# Minibinder variants against a Rhodospirillales DUF2934 domain-containing protein

An arginine stood out on one helix of the target, a DUF2934 domain-containing protein from Rhodospirillales. It lay a turn away from another arginine, at the rim of a largely nonpolar groove, and presented both a charged tip and a long aliphatic stem. The binder modelled against this site was a 74-residue minibinder. All structures and binding outcomes described here were computed, and none was checked by experiment.

Target sequence: MASLNSERLTLAETGALALDEAARELDKASDTASFLKALERNQRVWRTLAHIAMSRAWQFPNERQVAYALSTDSQGAKGSDDRINTLIDINREVSDLLAHGDDIARIRERAYAIWENRGQPQGQDLEHWLLAEMELSSG

Starting binder sequence: LSRRRSVEERVRAAVIRGVLELAVLNPEPPDEIEFSSSDLREIARFAEENDDEDALVAFARGVAGRVVERRRAQ

The predicted pose of the binder on its target:
């Protein structure tokens, strides 16, 4: 991503990158002013992603993750390193989930196709998910 | 300790935020947005002339909007 020749971005990849950057800025903040700015920017990212997730029916971020992130504003974070560390962890967790969101959708479609082609055998949904995931993520 | 960002890093960050903000404003954005080298150089030139991160994001959002509109005209 250091090239300026061209760039192709999915919304899910863009969301993942935004969450990682916001987490990094929160982690690196060295004074109160930079911390409050990082917190406000993280709030903006989460509001944006919550809107996109609802309008596009994304599985992530879910309501619990959004509620935690949005409740951790300047007032909710005051005096609590534990709350901020948890927020950073949630940013990174959801970033990982979004970075594989397109892959997850393809894995689900392939797992469903395998399951359907085999006459819908009971108890094999997880196995089919794992097989599709291995095929897509090994590229 | 704050690390100095390169123009490329600032452009990347601004494109990321700009695309997300555009997606909020556009009810049916494409799943994928492809910036040409000309688009990215335009954003980089703005970044070299302006230190204001929010202004850079707004500029990148505008470029992303033009990319989407060009695709629709096809």
């Amino acid at each position: 991503m250091a090239s300026l020749n061209s760039e192709r971005l999915t919304l899910a990849e863009t969301g993942a990158l935004a969450l990682d950057e916001a987490a990094r800025e929160l982690d690196k903040a060295s004074d109160t002013a930079s911390f409050l700015k990082a917190l406000e920017r993280n709030q903006r990212v989460w509001r944006t992603l919550a809107h996109i997730a609802m309008s596009r029916a994304w599985q992530f971020p879910n309501e619990r993750q959004v509620a935690y992130a949005l409740s951790t504003d300047s007032q909710g974070a005051k005096g609590s390193d534990d709350r901020i560390n948890t927020l950073i962890d949630i940013n990174r967790e959801v970033s990982d989930l979004l970075a594989h969101g397109d892959d997850i959708a393809r894995i689900r479609e392939r797992a469903y196709a395998i399951w359907e082609n085999r006459g819908q055998p009971q108890g094999q949904d997880l196995e089919h998910w794992l097989l599709a995931e291995m095929e897509l993520s090994s590229g | 300790l704050s690390r100095r960002r390169s123009v490329e890093e600032r452009v990347r960050a601004a494109v990321i935020r700009g695309v997300l903000e555009l997606a909020v404003l556009n009810p049916e954005p494409p799943d994928e947005i492809e910036f040409s080298s000309s688009d990215l150089r335009e954003i980089a030139r703005f970044a070299e002339e302006n230190d204001d991160e929010d202004a850079l994001v707004a500029f990148a959002r505008g470029v992303a909007g033009r990319v989407v509109e060009r695709r629709r005209a096809q």

That arginine was target Arg44. In the starting model it formed a salt bridge with binder Asp54 and also lay close to binder Arg17. The binder's first helix ran along the groove, setting Ile16, Val19, Leu20, Ala23 and Val24 against a surface that included target Leu11, Thr14, Leu49 and Ile52. Binder Asp31, Ile33 and Phe35 paired through their backbones with target strand residues Leu11, Leu9 and Glu7, respectively, the first of these lying just into the adjoining helix. Each variant was made from the running best, initially the starting design, and compared with it.

1. Carrying p.Ser36Leu, the binder formed a predicted interaction with the target that roughly matched that of the running best. This loop residue, just past the binder's strand, only grazed target Ser6 as either serine or leucine. The added nonpolar bulk apparently found nothing to bury against, and the mutation was not kept.

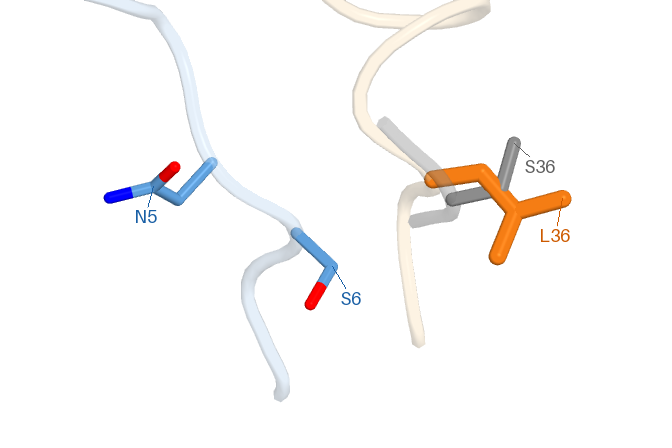
Binder p.Ser36Leu, with the old side chain in gray, the new one in orange, and target Asn5 and Ser6 in blue. Dashes in these pictures mark polar contacts in a single prediction; the description keeps to bonds found in a majority of the models.

2. The variant with p.Glu8Tyr and p.Asp31Asn was predicted to bind about as well as the running best. In the first helix, Tyr8 kept the glutamate's contact with target Leu4 and also reached target Ala2. In the loop before the strand, Asn31 retained the backbone bond to target Leu11, while a hydrogen bond replaced the salt bridge to target Arg56. The changes may have been minor or may have offset each other, and neither was carried forward.

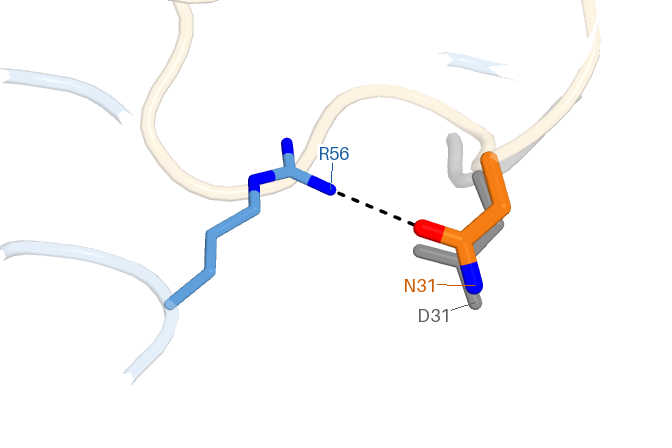
Binder p.Asp31Asn beside target Arg56.

3. Together, p.Ile33Ser and p.Glu53Asp left the binder's modelled hold on the target far looser than that of the running best. Strand residue Ile33 had paired with target Leu9, and Glu53 in the third helix had formed a salt bridge with target Arg41. The variant could not be placed reliably and was dropped. Serine favors strands less than isoleucine does, and aspartate has a shorter reach than glutamate, so either mutation could have contributed.

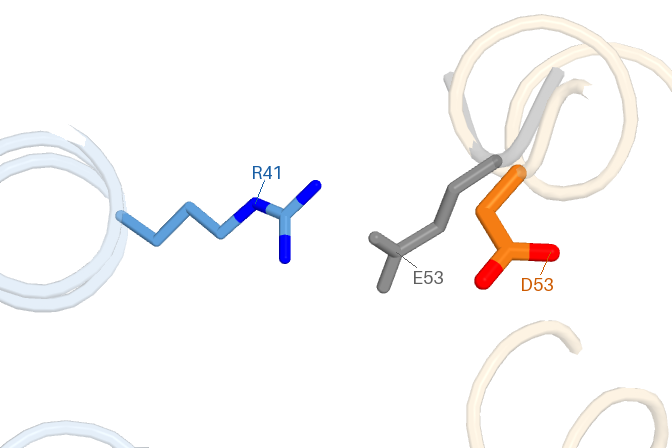
Binder p.Glu53Asp near target Arg41, with the variant laid onto the earlier design's pose.

4. Following p.Leu20Val and p.Asp31Gln, the binder was expected to bind far less tightly. Leu20 had reached from the first helix to target Thr14, Gly15, Leu49 and Ile52, while Asp31 had engaged target Leu11 and Arg56. No dependable arrangement emerged, and the pair was discarded. Valine is shorter and less suited to a helix, which made it a plausible cause, although its effect was not separated from that of Gln31.

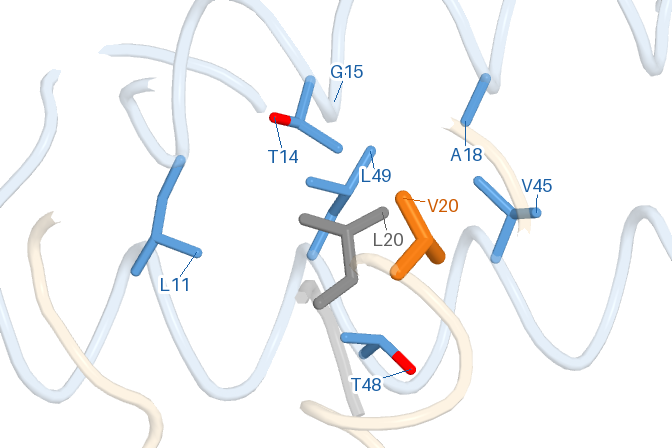
Binder p.Leu20Val among target Thr14, Gly15, Ala18, Val45 and Leu49.

5. The thing to know about p.Leu20Tyr was that it greatly weakened the predicted interaction. Leucine had fitted between the target's helices, whereas the tyrosine variant had no trustworthy docked position. The space next to target Gly15 and Leu49 probably could not accommodate a rigid ring with a polar tip. Leu20 stayed.

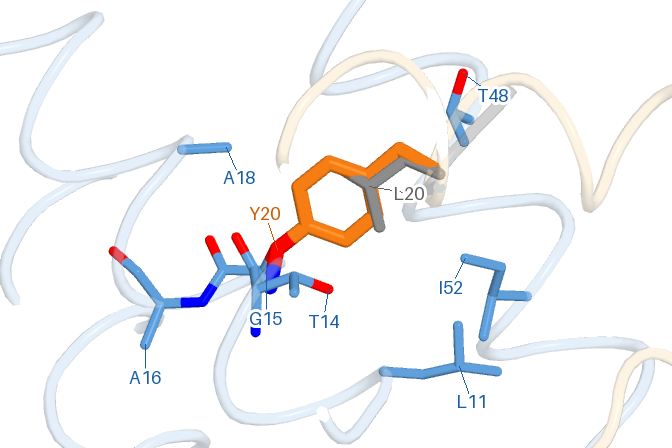
Binder p.Leu20Tyr with target Leu11, Thr14, Gly15, Thr48 and Ile52.

6. With p.Arg5Lys and p.Ala23Gln, the binder formed a weaker computed interaction than the running best did. Arg5, in the opening loop, had paired with target Glu21, and Ala23, in the first helix, had nestled against target Leu11 and Ile52. The new complex was too uncertain for contacts to be read. Since lysine preserved the charge, crowding by glutamine seemed the likelier explanation, but neither mutation was tested alone or kept.

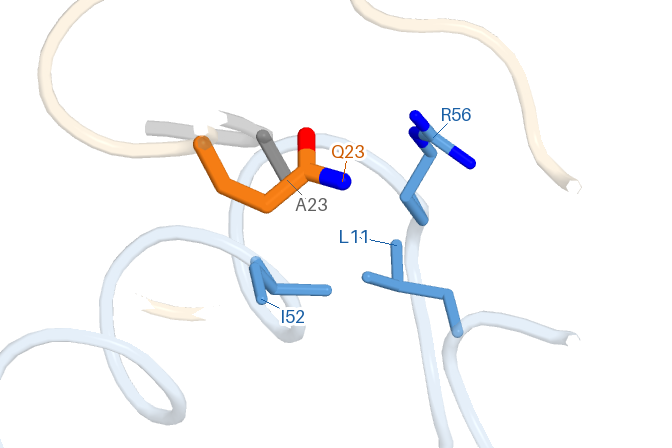
Binder p.Ala23Gln beside target Leu11, Ile52 and Arg56.

7. The variant with p.Ser37Glu and p.Val63Leu bound about equally well, according to the prediction. Ser37 in the second helix had rested on target Asn5, but glutamate made no lasting contact, and binder Glu8 also left target Leu4. Position 63 in the third helix had no stable partner on the target before or after. The lost contacts seemed to matter little, and the starting design remained the running best.

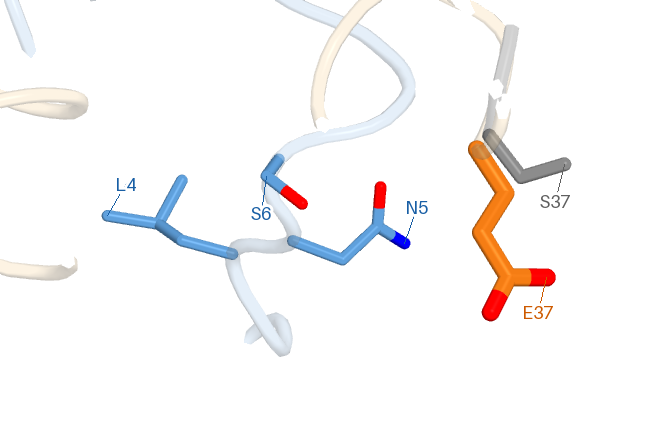
Binder p.Ser37Glu near target Leu4, Asn5 and Ser6.

8. The mutation p.Arg17Leu left the binder's predicted hold tighter than that of the running best. Arg17 in the first helix had put a positive charge next to target Arg44, whereas leucine lay against both Arg41 and Arg44 of the target. Binder Glu21 gained a salt bridge to Arg44, although binder Arg61 now sat near that same charge and binder Glu53 lost its bridge to Arg41. The benefit probably came from exchanging repulsion for nonpolar contact with the arginine stems. This variant became the running best.

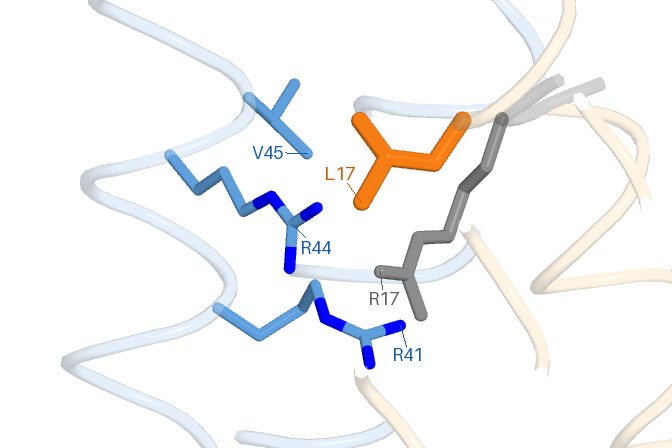
Binder p.Arg17Leu with target Arg41, Arg44 and Val45.

9. Following p.Ala13Ser and p.Asp31Val, the binder was predicted to bind more tightly. Ala13 in the first helix had simply leaned on target Glu21, while serine hydrogen-bonded to target Glu21 and Arg41, a plausible advantage for a small hydroxyl among charges. Val31 lost the backbone bond to target Leu11 and only skimmed that region, but binder Ala23 and Asn26 gained backbone hydrogen bonds to target Arg56. Neither mutation could be credited alone, and both entered the running best.

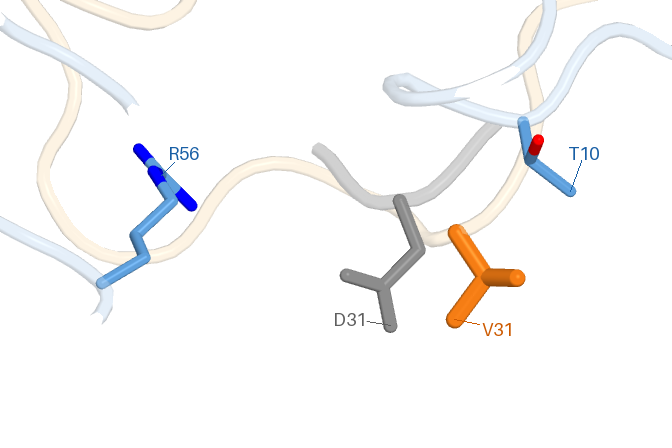
Binder p.Asp31Val near target Thr10 and Arg56.

10. The main point about p.Glu21Lys was that it sharply weakened the modelled interaction. Binder Glu21, in the first helix, had formed a salt bridge with target Arg44, but lysine merely brushed target Thr48. Nearby contacts rearranged, and binder Ile16 came away from target Leu17. Reversing the charge beside the target's arginines was the likely cause, and a new bridge from binder Glu53 to Arg44 did not make up for it. The glutamate was retained.

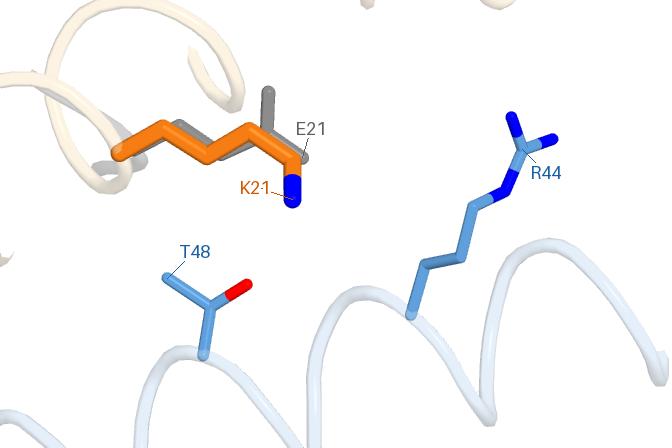
Binder p.Glu21Lys beside target Arg44 and Thr48.

11. Carrying p.Glu32Ser and p.Glu53Trp, the binder formed a computed interaction on a par with that of the running best. Ser32 in the strand still touched target Arg8, though without the glutamate's salt bridge. Trp53 lay against target Arg41, where glutamate had bridged to target Lys37 and Arg41. These charge pairs may have contributed little, as is common where water competes for them. Neither mutation was adopted.

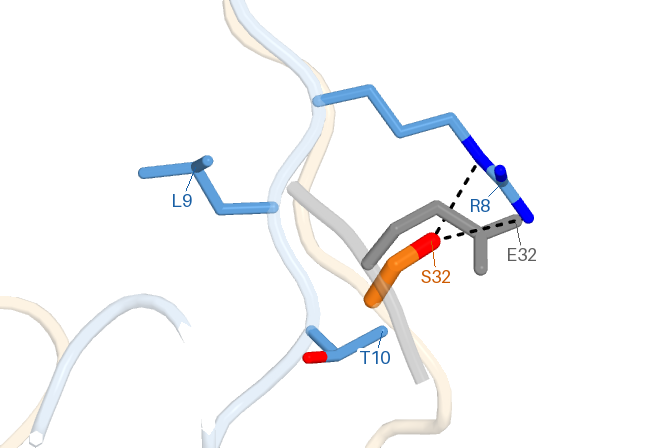
Binder p.Glu32Ser alongside target Arg8, Leu9 and Thr10.

12. The variant with p.Phe35Arg and p.Asp54His was predicted to bind worse. Phe35, at the end of the strand, had lightly touched target Asn5, and arginine found no consistent partner. In the third helix, His54 made a hydrogen bond to target Arg44 in place of a salt bridge. The binder also shifted, separating its Ala23 from target Ile52 and its Pro29 from target Arg56. Loss of either the aromatic side chain or the negative charge could have been responsible, and the variant was set aside.

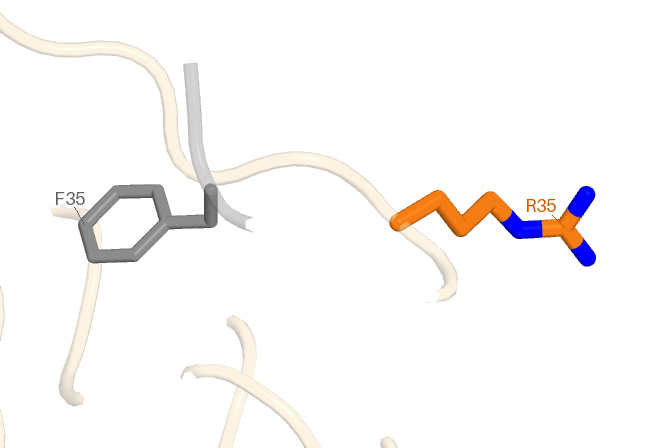
Binder p.Phe35Arg, with the old binder laid onto the new pose and no target residue near enough to draw.

13. The mutation p.Leu20Gln left the binder's computed hold looser than that of the running best. Glutamine still met target Thr14 and Ile52 but lacked leucine's contacts with target Gly15 and Leu49, and binder Val24 slipped off Ile52. A polar amide was probably a poor match for this sheltered spot. Taken with the valine and tyrosine variants, the result suggested that both shape and nonpolar character mattered, and Leu20 was kept.

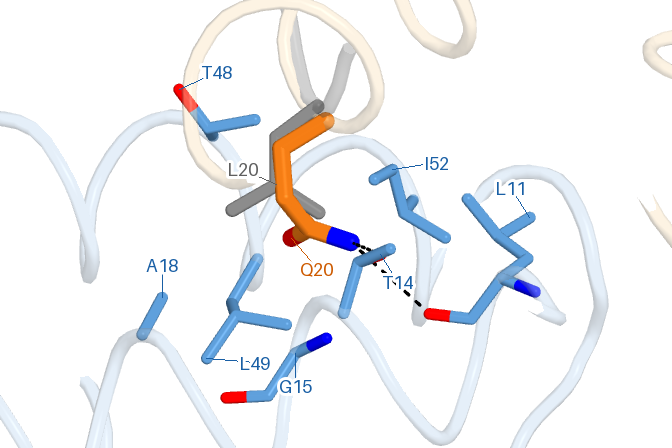
Binder p.Leu20Gln among target Thr14, Gly15, Leu49 and Ile52.

14. Following p.Val57Ile, the binder was expected to bind about as tightly as the running best. Valine in the third helix had scarcely reached target Arg44, and the longer isoleucine settled against it. Binder Glu8 and Val11 also gained contact with target Leu4. The added contacts did not explain the unchanged outcome, and the mutation was not carried forward.

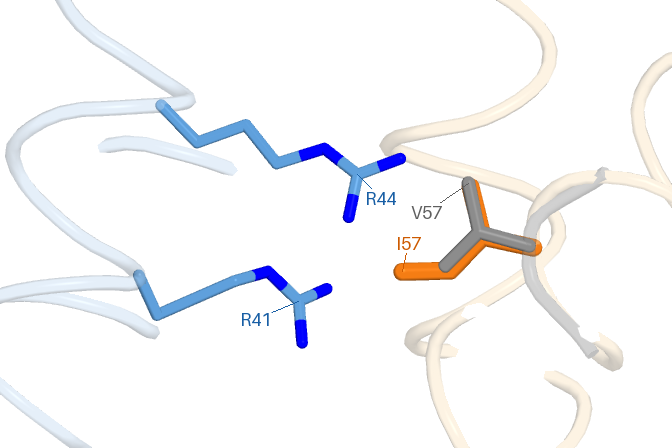
Binder p.Val57Ile near target Arg41 and Arg44.

15. The thing to know about p.Glu53Gln was that it left the predicted interaction essentially alone. The neutral amide gave up the salt bridges to target Lys37 and Arg41 and stayed only marginally in touch with the latter. Binder Asp54 picked up a bridge to Arg41, which may have compensated. As in variant 11, a charge at position 53 appeared dispensable, and the running best was unchanged.

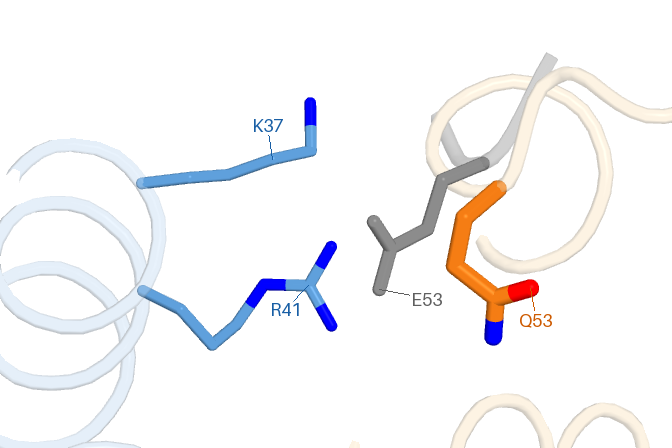
Binder p.Glu53Gln beside target Lys37 and Arg41.

16. Carrying p.Leu17Arg, the binder formed a weaker predicted interaction than the running best did. Restoring the starting residue replaced leucine's packing against target Arg41 and Arg44 with a positive charge close to both. Binder Glu21 lost its bridge to Arg44, and binder Leu20 lost contact with target Ile52. This reversal supported the repulsion inferred from variant 8, and Leu17 remained.

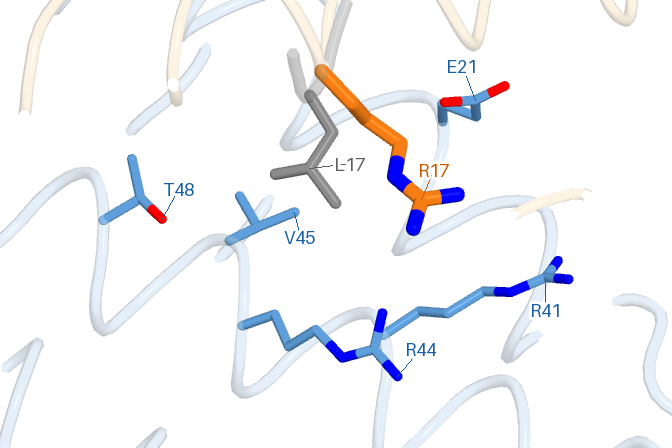
Binder p.Leu17Arg with target Glu21, Arg41, Arg44, Val45 and Thr48.

17. The p.Glu32Tyr variant bound about as well as the running best in the model. Tyrosine lay along target Arg8 as glutamate had, but without a salt bridge. Together with the serine in variant 11, this suggested that the strand position tolerated quite different side chains. The mutation was not kept.

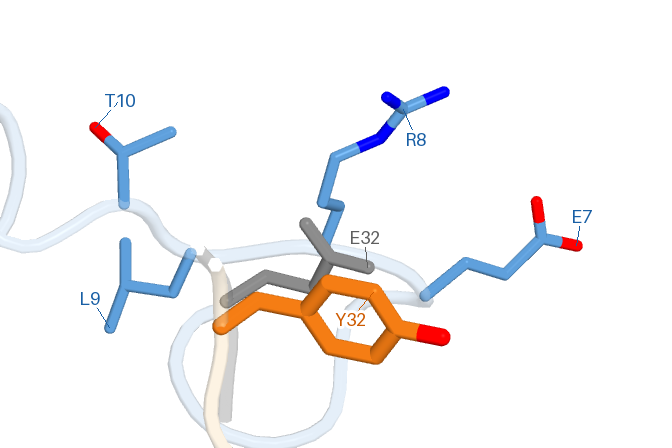
Binder p.Glu32Tyr alongside target Glu7, Arg8, Leu9 and Thr10.

18. The mutation p.Pro29Met left the binder's predicted hold tighter than that of the running best. Pro29, in the loop before the strand, had rested against target Arg56. Met29 instead made a backbone hydrogen bond to that arginine, as did binder Pro27, replacing those from binder Ala23 and Asn26. Backbone pairing also appeared between binder Val31 and target Leu11, and between binder Ser37 and target Asn5. Removing the proline ring may have freed the loop to align the strand more fully. The mutation was kept.

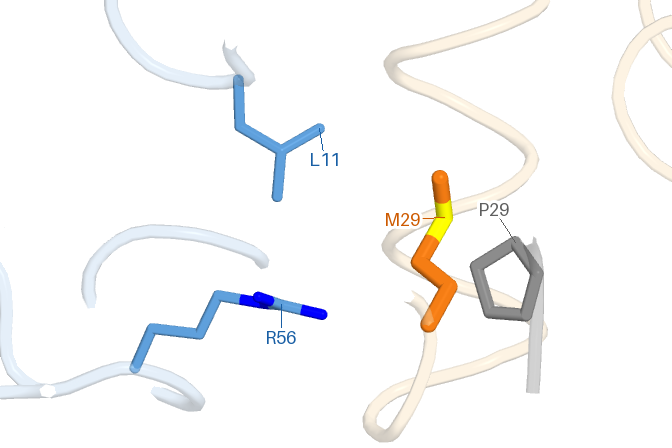
Binder p.Pro29Met near target Leu11 and Arg56.

The best design overall was variant 18, which carried p.Ala13Ser, p.Arg17Leu, p.Pro29Met and p.Asp31Val. It was predicted to bind far better than the starting design, and its interface was modelled with confidence.

Final binder sequence: LSRRRSVEERVRSAVILGVLELAVLNPEMPVEIEFSSSDLREIARFAEENDDEDALVAFARGVAGRVVERRRAQ

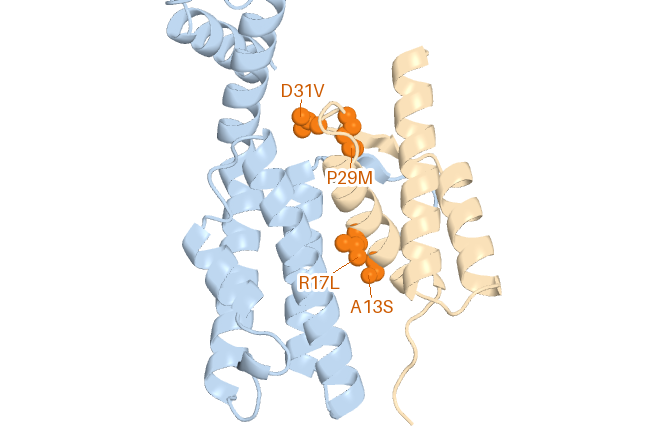
The whole final complex, with the target in pale blue, the binder in pale orange, and side chains that differ from the start as orange spheres.

The predictions favored a binder that laid a nonpolar helical face, made of Ile16, Val19, Leu20, Ala23 and Val24, into the target's groove. Leucine suited position 20 best among the residues tried, and a small side chain seemed the safer choice at position 23. Around target Arg41 and Arg44, they favored leucine at binder position 17, an acidic residue at position 21 and possibly another at position 54. Serine at position 13 and valine at position 31 were favored as a pair.

Along the target's strand, the predictions favored extended backbone pairing, running from binder Val31 through Ile33 and Phe35 to Ser37, with methionine in place of proline at position 29. The salt bridges from binder positions 32 and 53 appeared optional. The clearest things to avoid were a positive charge at binder position 17 or 21 and a bulky or polar residue at position 20. Shortening Leu20 or putting polar residues in place of Ile33 or Phe35 also looked risky, although that evidence came only from paired mutations.